Researcher: What surface does this minibinder cover on its target, a bacterial AMMECR1 domain-containing protein?

The target sequence: MEHPYVTLAREAIRRYLVTGTLLDVSERPDDRPAQGVFVSLHDRADGEGRLRGCVGSIVPSQAGLCAEIVHQAVNAATSDPRFSPIRADDIDDLEVTVYLLEPPVAVDGIDKLDPSRYGVIVESRTGRRALLLPAIPGIVTARQQVEIAKRKAFIGENEPVRLFRFEAEILN

The starting binder: NRRKGITPEELRELFDELMRAFKEGKSKEELVKLLLEFLEGLNEVDAQYSEEEQKEIEKFMRGAYRVMDRLFPYDKEFSPYYRQ

Here is the predicted structure of the unmutated complex.
Amino acid sequence: MEHPYVTLAREAIRRYLVTGTLLDVSERPDDRPAQGVFVSLHDRADGEGRLRGCVGSIVPSQAGLCAEIVHQAVNAATSDPRFSPIRADDIDDLEVTVYLLEPPVAVDGIDKLDPSRYGVIVESRTGRRALLLPAIPGIVTARQQVEIAKRKAFIGENEPVRLFRFEAEILN
Amino acid sequence: NRRKGITPEELRELFDELMRAFKEGKSKEELVKLLLEFLEGLNEVDAQYSEEEQKEIEKFMRGAYRVMDRLFPYDKEFSPYYRQ
Repeated sequence: MEHPYVTLAREAIRRYLVTGTLLDVSERPDDRPAQGVFVSLHDRADGEGRLRGCVGSIVPSQAGLCAEIVHQAVNAATSDPRFSPIRADDIDDLEVTVYLLEPPVAVDGIDKLDPSRYGVIVESRTGRRALLLPAIPGIVTARQQVEIAKRKAFIGENEPVRLFRFEAEILN
Repeated sequence: NRRKGITPEELRELFDELMRAFKEGKSKEELVKLLLEFLEGLNEVDAQYSEEEQKEIEKFMRGAYRVMDRLFPYDKEFSPYYRQ
């Protein structure tokens, strides 16, 4: 059974692709406070489907959580520069994942990280930053997690970084 | 390691294995493992590589970033390829 926030993301994409307008969520009672959201889209295929888009922000820009989900779902479907925009005919064939990110917390060492539980943010003294989500297959150790994050940001192996960790609720 | 860093040939072999797996559509877990092996090799690069060797390494880096782009979320706020 699909999580209600995943259903919301799917309907937001459908609405936008068909009408060019964002789904209106202003009448939803008791919406949660806005928080960071990433939305991931894969082809629904046997085994692991191909990535079709994955966009988000740890800093929310909308008034509430539902609006943030709507915004990032549309961004993932239409504004990921790595991929062509999703076509309306493809929507029902997508595997949609919604990540709800807790605010990051600074940590003073790699021993405070755990790739299976926490995402990571690395930040160099020159302001280069990268984020990795938790529970990425193939990343087993905090050292590996930090190395990949540093490379994403063009930070050298021995270049010092500030470390932040965060939890994510992963909704399917 | 007793050697003075990775050779250009050894690094190319790691890169070729990564790119082959990427083109063959191997699983995310397999690609991440191969990416990590390549990155570990890259960390062993001798700083005294020739100008030609440095250009080759830059080519490998561009390929590795293509793989990373397909494996990991696009974080608009943090991407070196993107400004808000």

Modeller: It covers a target helix bearing E147, I148, R151 and K152, a hydrophobic patch including F38, L132 and I136, and the loop around R82. Two binder helices and the loop after them make the contacts. The structures and all effects on binding are computed predictions, not measurements.

Researcher: What does the binder swap K28D do?

Modeller: It is expected to leave binding about the same. In the binder's second helix, K28 touches target P137 and makes a backbone hydrogen bond to target E48. Aspartate trades these for a bond to target H42. The starting design remains the current lead.

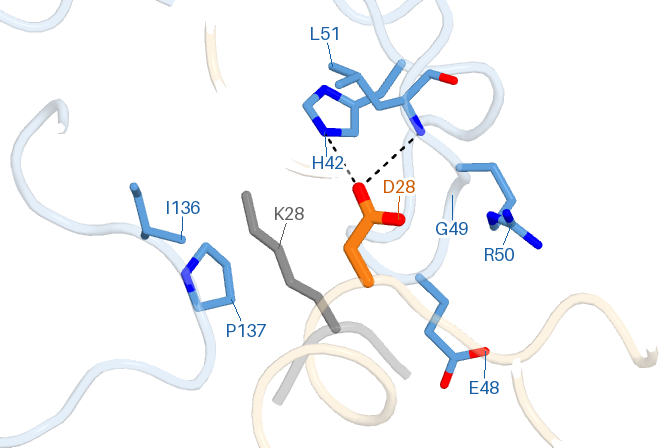
K28D near target H42, E48 and P137, with the old side chain gray, the new one orange and target residues blue. Here and below, any dashes link polar atoms that lie close in one sampled model; the text goes by what most predictions agree on, which may be fewer bonds.

Researcher: And L39I/D75H?

Modeller: That design is expected to be a far weaker binder. In the second helix, I39 keeps target R151 and adds I148, while loop residue H75 keeps target F38 and adds L131. Binder Y65 loses its packing against target R151, but the contacts hardly explain such a drop.

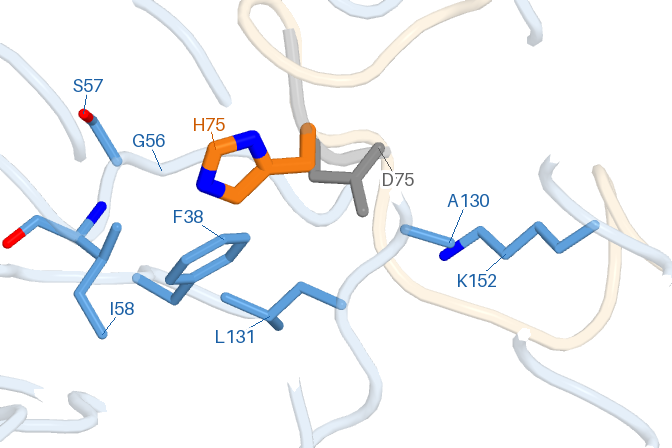
D75H near target F38 and L131.

Researcher: What about Y74F/K76R, in that same loop?

Modeller: Binding is expected to be similar. Position 74 pairs with target C54 through its backbone, which probably makes the hydroxyl dispensable. F74 adds a backbone bond to target G56 and R76 reaches target V55, without evident benefit.

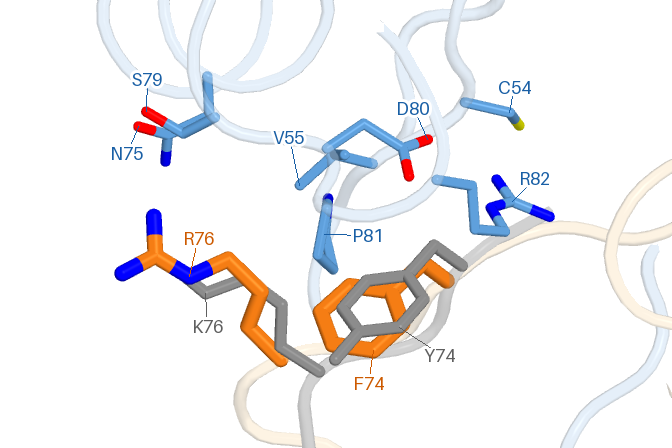
Y74F/K76R near target C54, V55 and P81.

Researcher: How does N43Y fare?

Modeller: A much weaker binder is expected. N43, in the second helix, hydrogen-bonds to target E147, R151 and E157. The variant cannot be placed reliably, but a bulky ring plausibly cannot replace a small amide among those charged side chains.

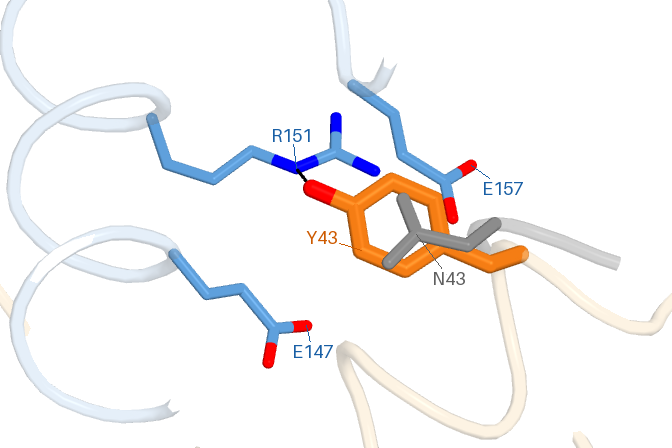
N43Y near target E147, R151 and E157.

Researcher: And L36A?

Modeller: It is expected to be a weaker binder. L36 lies against Q144 and I148 on the target helix, whereas alanine only grazes Q144. The shorter side chain likely gives up useful packing between the helices.

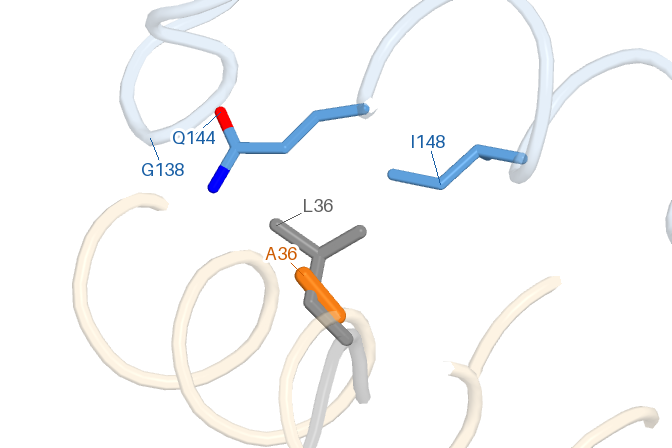
L36A near target Q144 and I148.

Researcher: What happens with L39Y/P73A?

Modeller: This is expected to be a far stronger binder, and it becomes the current lead. Where leucine meets only target R151, Y39 spreads across E147, I148 and R151. In the loop, A73 keeps target F38 and L133, loses C54 and gains a backbone bond to K152. Binder Y65 and R70 also gain bonds to the target backbone. Broader packing and a more flexible loop may both help, but their shares cannot be separated.

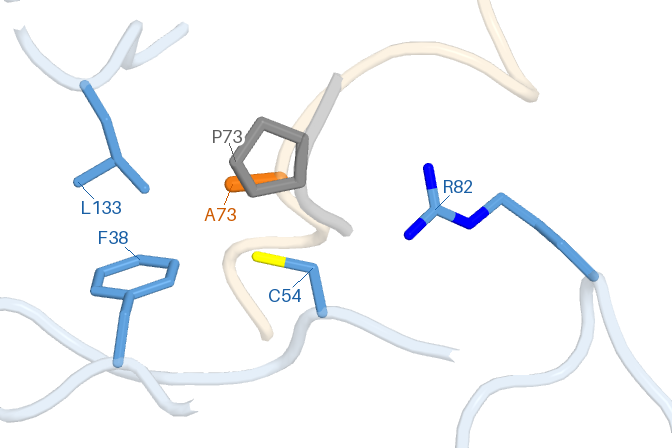
P73A near target F38, C54 and L133.

Researcher: On that lead, what does V32F/F72D do?

Modeller: The expectation is a much weaker binder, with no dependable placement. In the lead, V32 touches target G138, and F72 nestles among target L132, I136, I139 and I148. Burying a charge there is probably costly, though the larger residue at 32 could also crowd the interface.

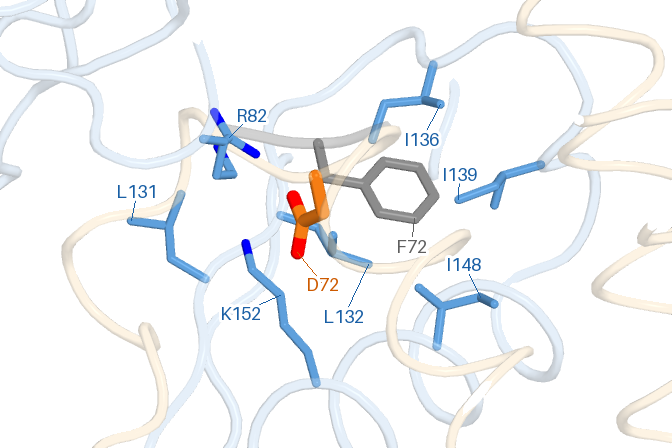
F72D laid onto the earlier design's pose, near target L132, I136, I139 and I148.

Researcher: And K28D, now alongside L39Y/P73A?

Modeller: Here it is expected to give a stronger binder, and it joins the current lead. K28 only brushes target I136 and P137. D28 hydrogen-bonds to target H42 and the L51 backbone, and rests against R50, whose positive charge should suit aspartate. Binder K26, S27 and K33 gain contacts too. This richer network may explain why the same swap counts for more in this setting.

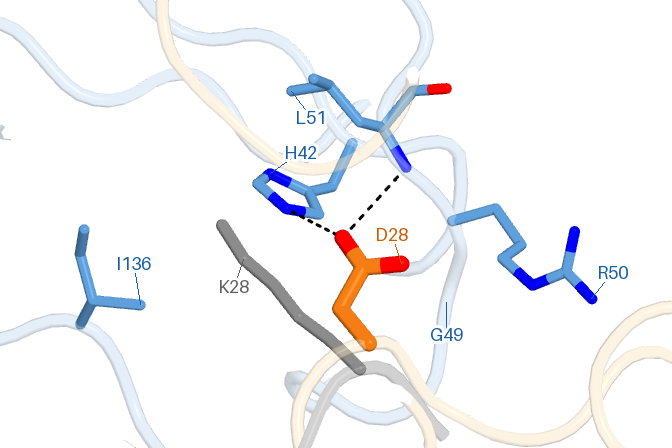
K28D near target H42, R50 and L51.

Researcher: What about D46K/Q84R?

Modeller: That is expected to be a weaker binder. Neither loop position holds a lasting target contact, before or after, although binder K26 loses its backbone bond to target R50. Added positive charge might matter, but the cause is unclear.

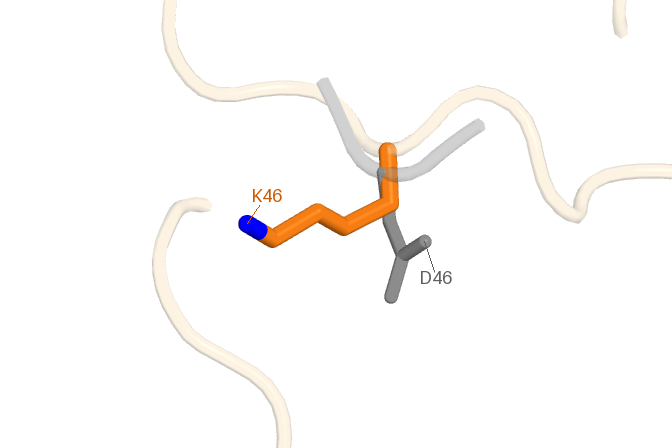
D46K, with no target residue close enough to draw.

Researcher: And R70A/Y74W?

Modeller: A weaker binder is expected again. R70, in the third helix, bonds to the backbone of target R82 and leans on F83, both of which alanine scarcely reaches. W74 retains the tyrosine's contacts. That points toward the lost arginine, though neither swap appears alone.

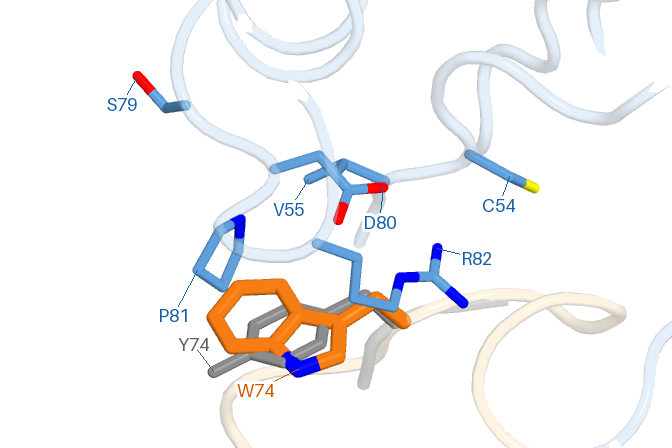
Y74W near target C54, P81 and R82.

Researcher: What does F22Y do in the first helix?

Modeller: Expected binding is essentially unchanged. Either residue lies against target R50 and bonds to it through the backbone, so the hydroxyl seems to add nothing.

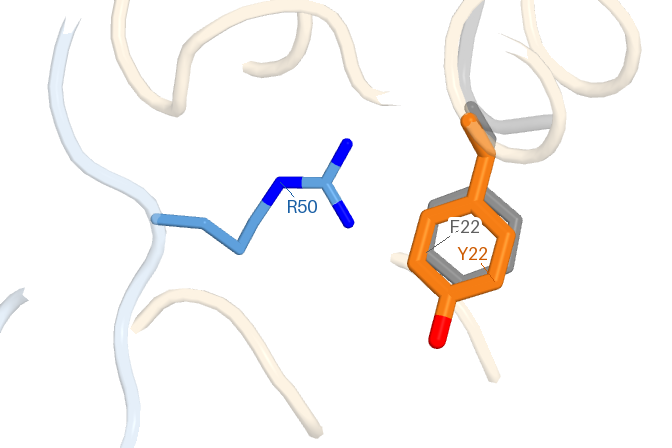
F22Y beside target R50.

Researcher: And F60M, in the third helix?

Modeller: It is expected to be a comparable binder. Neither side chain consistently reaches the target. Binder K26 again loses its bond to target R50, suggesting that this bond alone matters little.

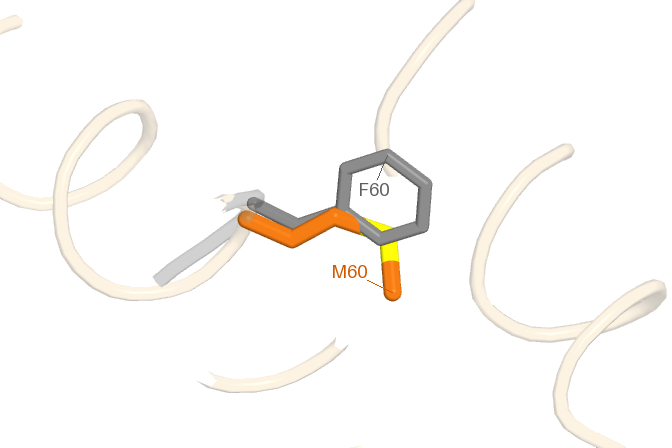
F60M, with no target residue near enough to show.

Researcher: How does D28M/A73P compare?

Modeller: It is expected to be a weaker binder than the current lead. M28 abandons target H42, R50 and L51 for P137. Proline keeps the alanine's contacts, including the bond to target K152, and regains C54. The lost polar network at 28 is therefore the likelier cause, though the pair leaves that unproven.

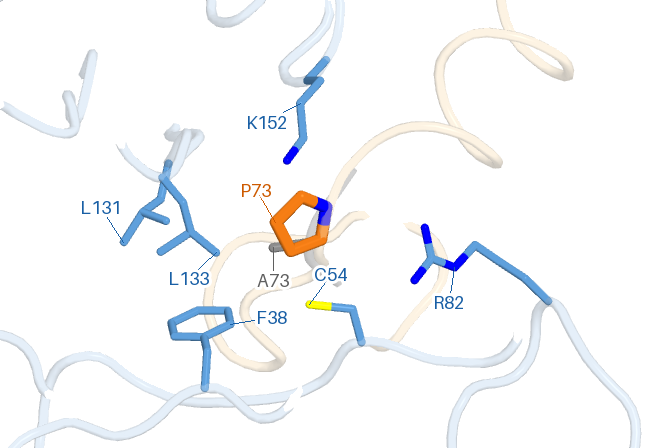
A73P near target F38, C54, L133 and K152.

Researcher: What about binder D75N?

Modeller: No real change in binding is expected. The side chain shifts from target L131 to F38, and binder E77 gains a bond to target S57. A negative charge at 75 appears unnecessary.

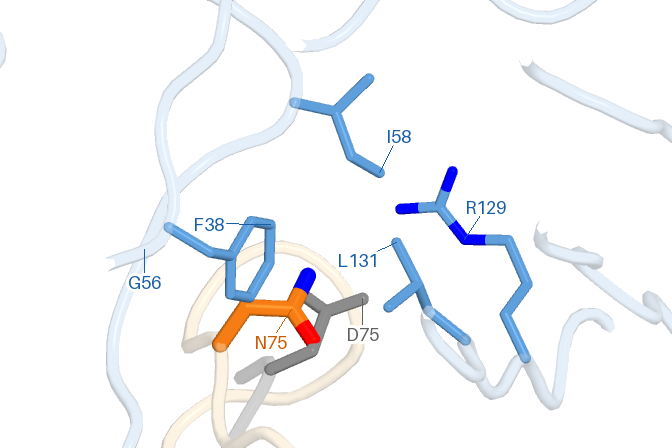
D75N near target F38 and L131.

Researcher: And Y49P?

Modeller: This design is expected to bind about as well as the lead. Neither residue keeps hold of the target, and this binder loop seems to tolerate proline.

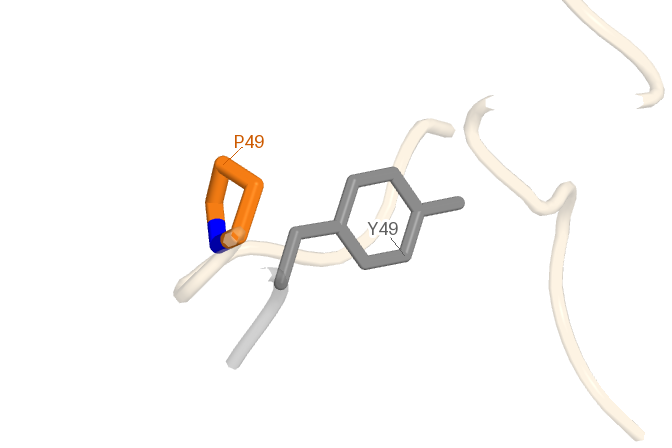
Y49P, with no target residue within drawing range.

Researcher: What comes of Y65W/D75Y?

Modeller: It is expected to be a far weaker binder, and its position on the target is uncertain. In the lead, Y65 sits against target K152 and F154 and bonds to the K152 backbone, while D75 touches target L131. Tryptophan may spoil that fit, or a ring at 75 may be too bulky.

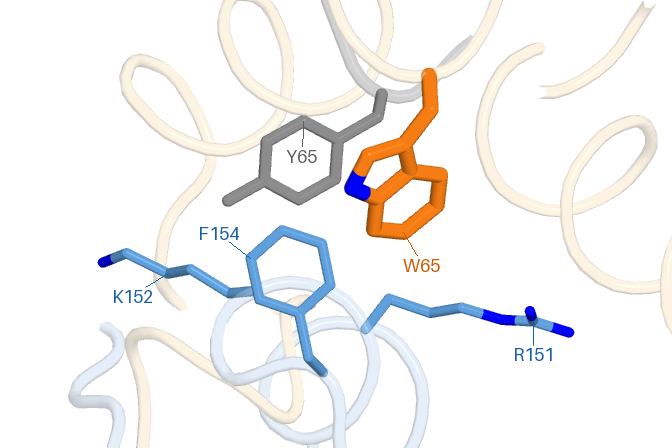
Y65W laid onto the earlier design's pose, near target R151, K152 and F154.

Researcher: And F78S/S79R?

Modeller: Expected binding stays about level. Serine largely gives up the contact F78 makes with target R129, and R79 loses a faint touch on target I58 and V59. This stretch of loop seems to contribute little.

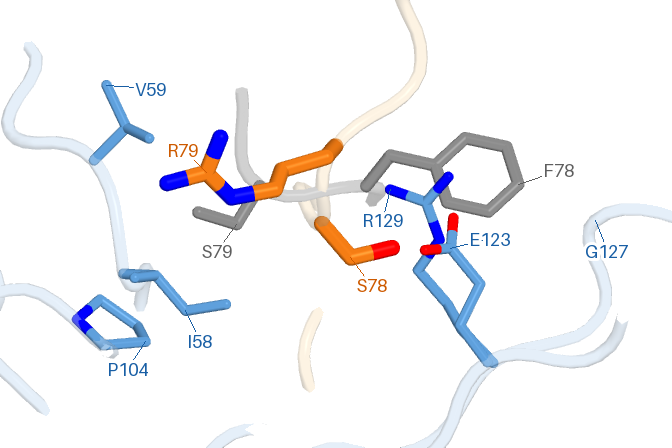
F78S/S79R near target I58, V59 and R129.

Researcher: Which design is best overall?

Modeller: The one carrying K28D/L39Y/P73A, which is expected to be a far stronger binder than the start.

Its sequence: NRRKGITPEELRELFDELMRAFKEGKSDEELVKLLLEFYEGLNEVDAQYSEEEQKEIEKFMRGAYRVMDRLFAYDKEFSPYYRQ

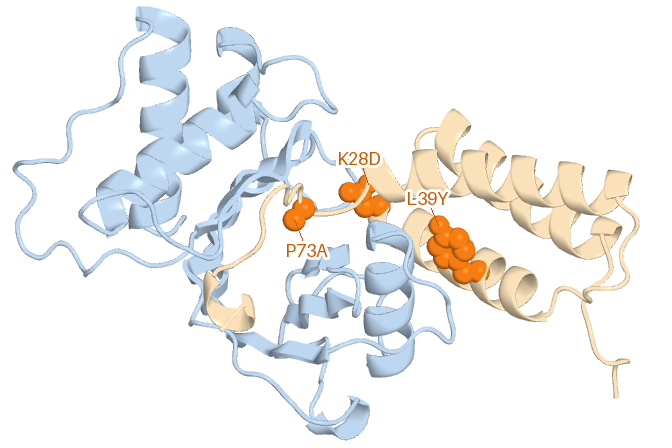
The final complex, with the target pale blue, the binder pale orange and the K28D/L39Y/P73A side chains as orange spheres.

Researcher: So what does this target want from a binder?

Modeller: Along the target helix, the predictions favor leucine at binder position 36, a small polar amide at 43 and tyrosine at 39, the last supported only together with alanine at 73. With that pair present, they favor aspartate at 28, facing target H42, R50 and L51.

On the less direct evidence of paired swaps, they also favor keeping binder F72 in the hydrophobic patch, along with the hydrogen-bonding Y65 and R70. Position 74 pairs through its backbone and appears to accept tyrosine or phenylalanine, while 22, 49, 60, 78 and 79 show some freedom.

The predictions disfavor shrinking 36 to alanine or putting tyrosine at 43. Charge at 72, rings at 32 or 75, isoleucine at 39 and added positive charge at 46 and 84 are also suspect, although each appears only with another swap.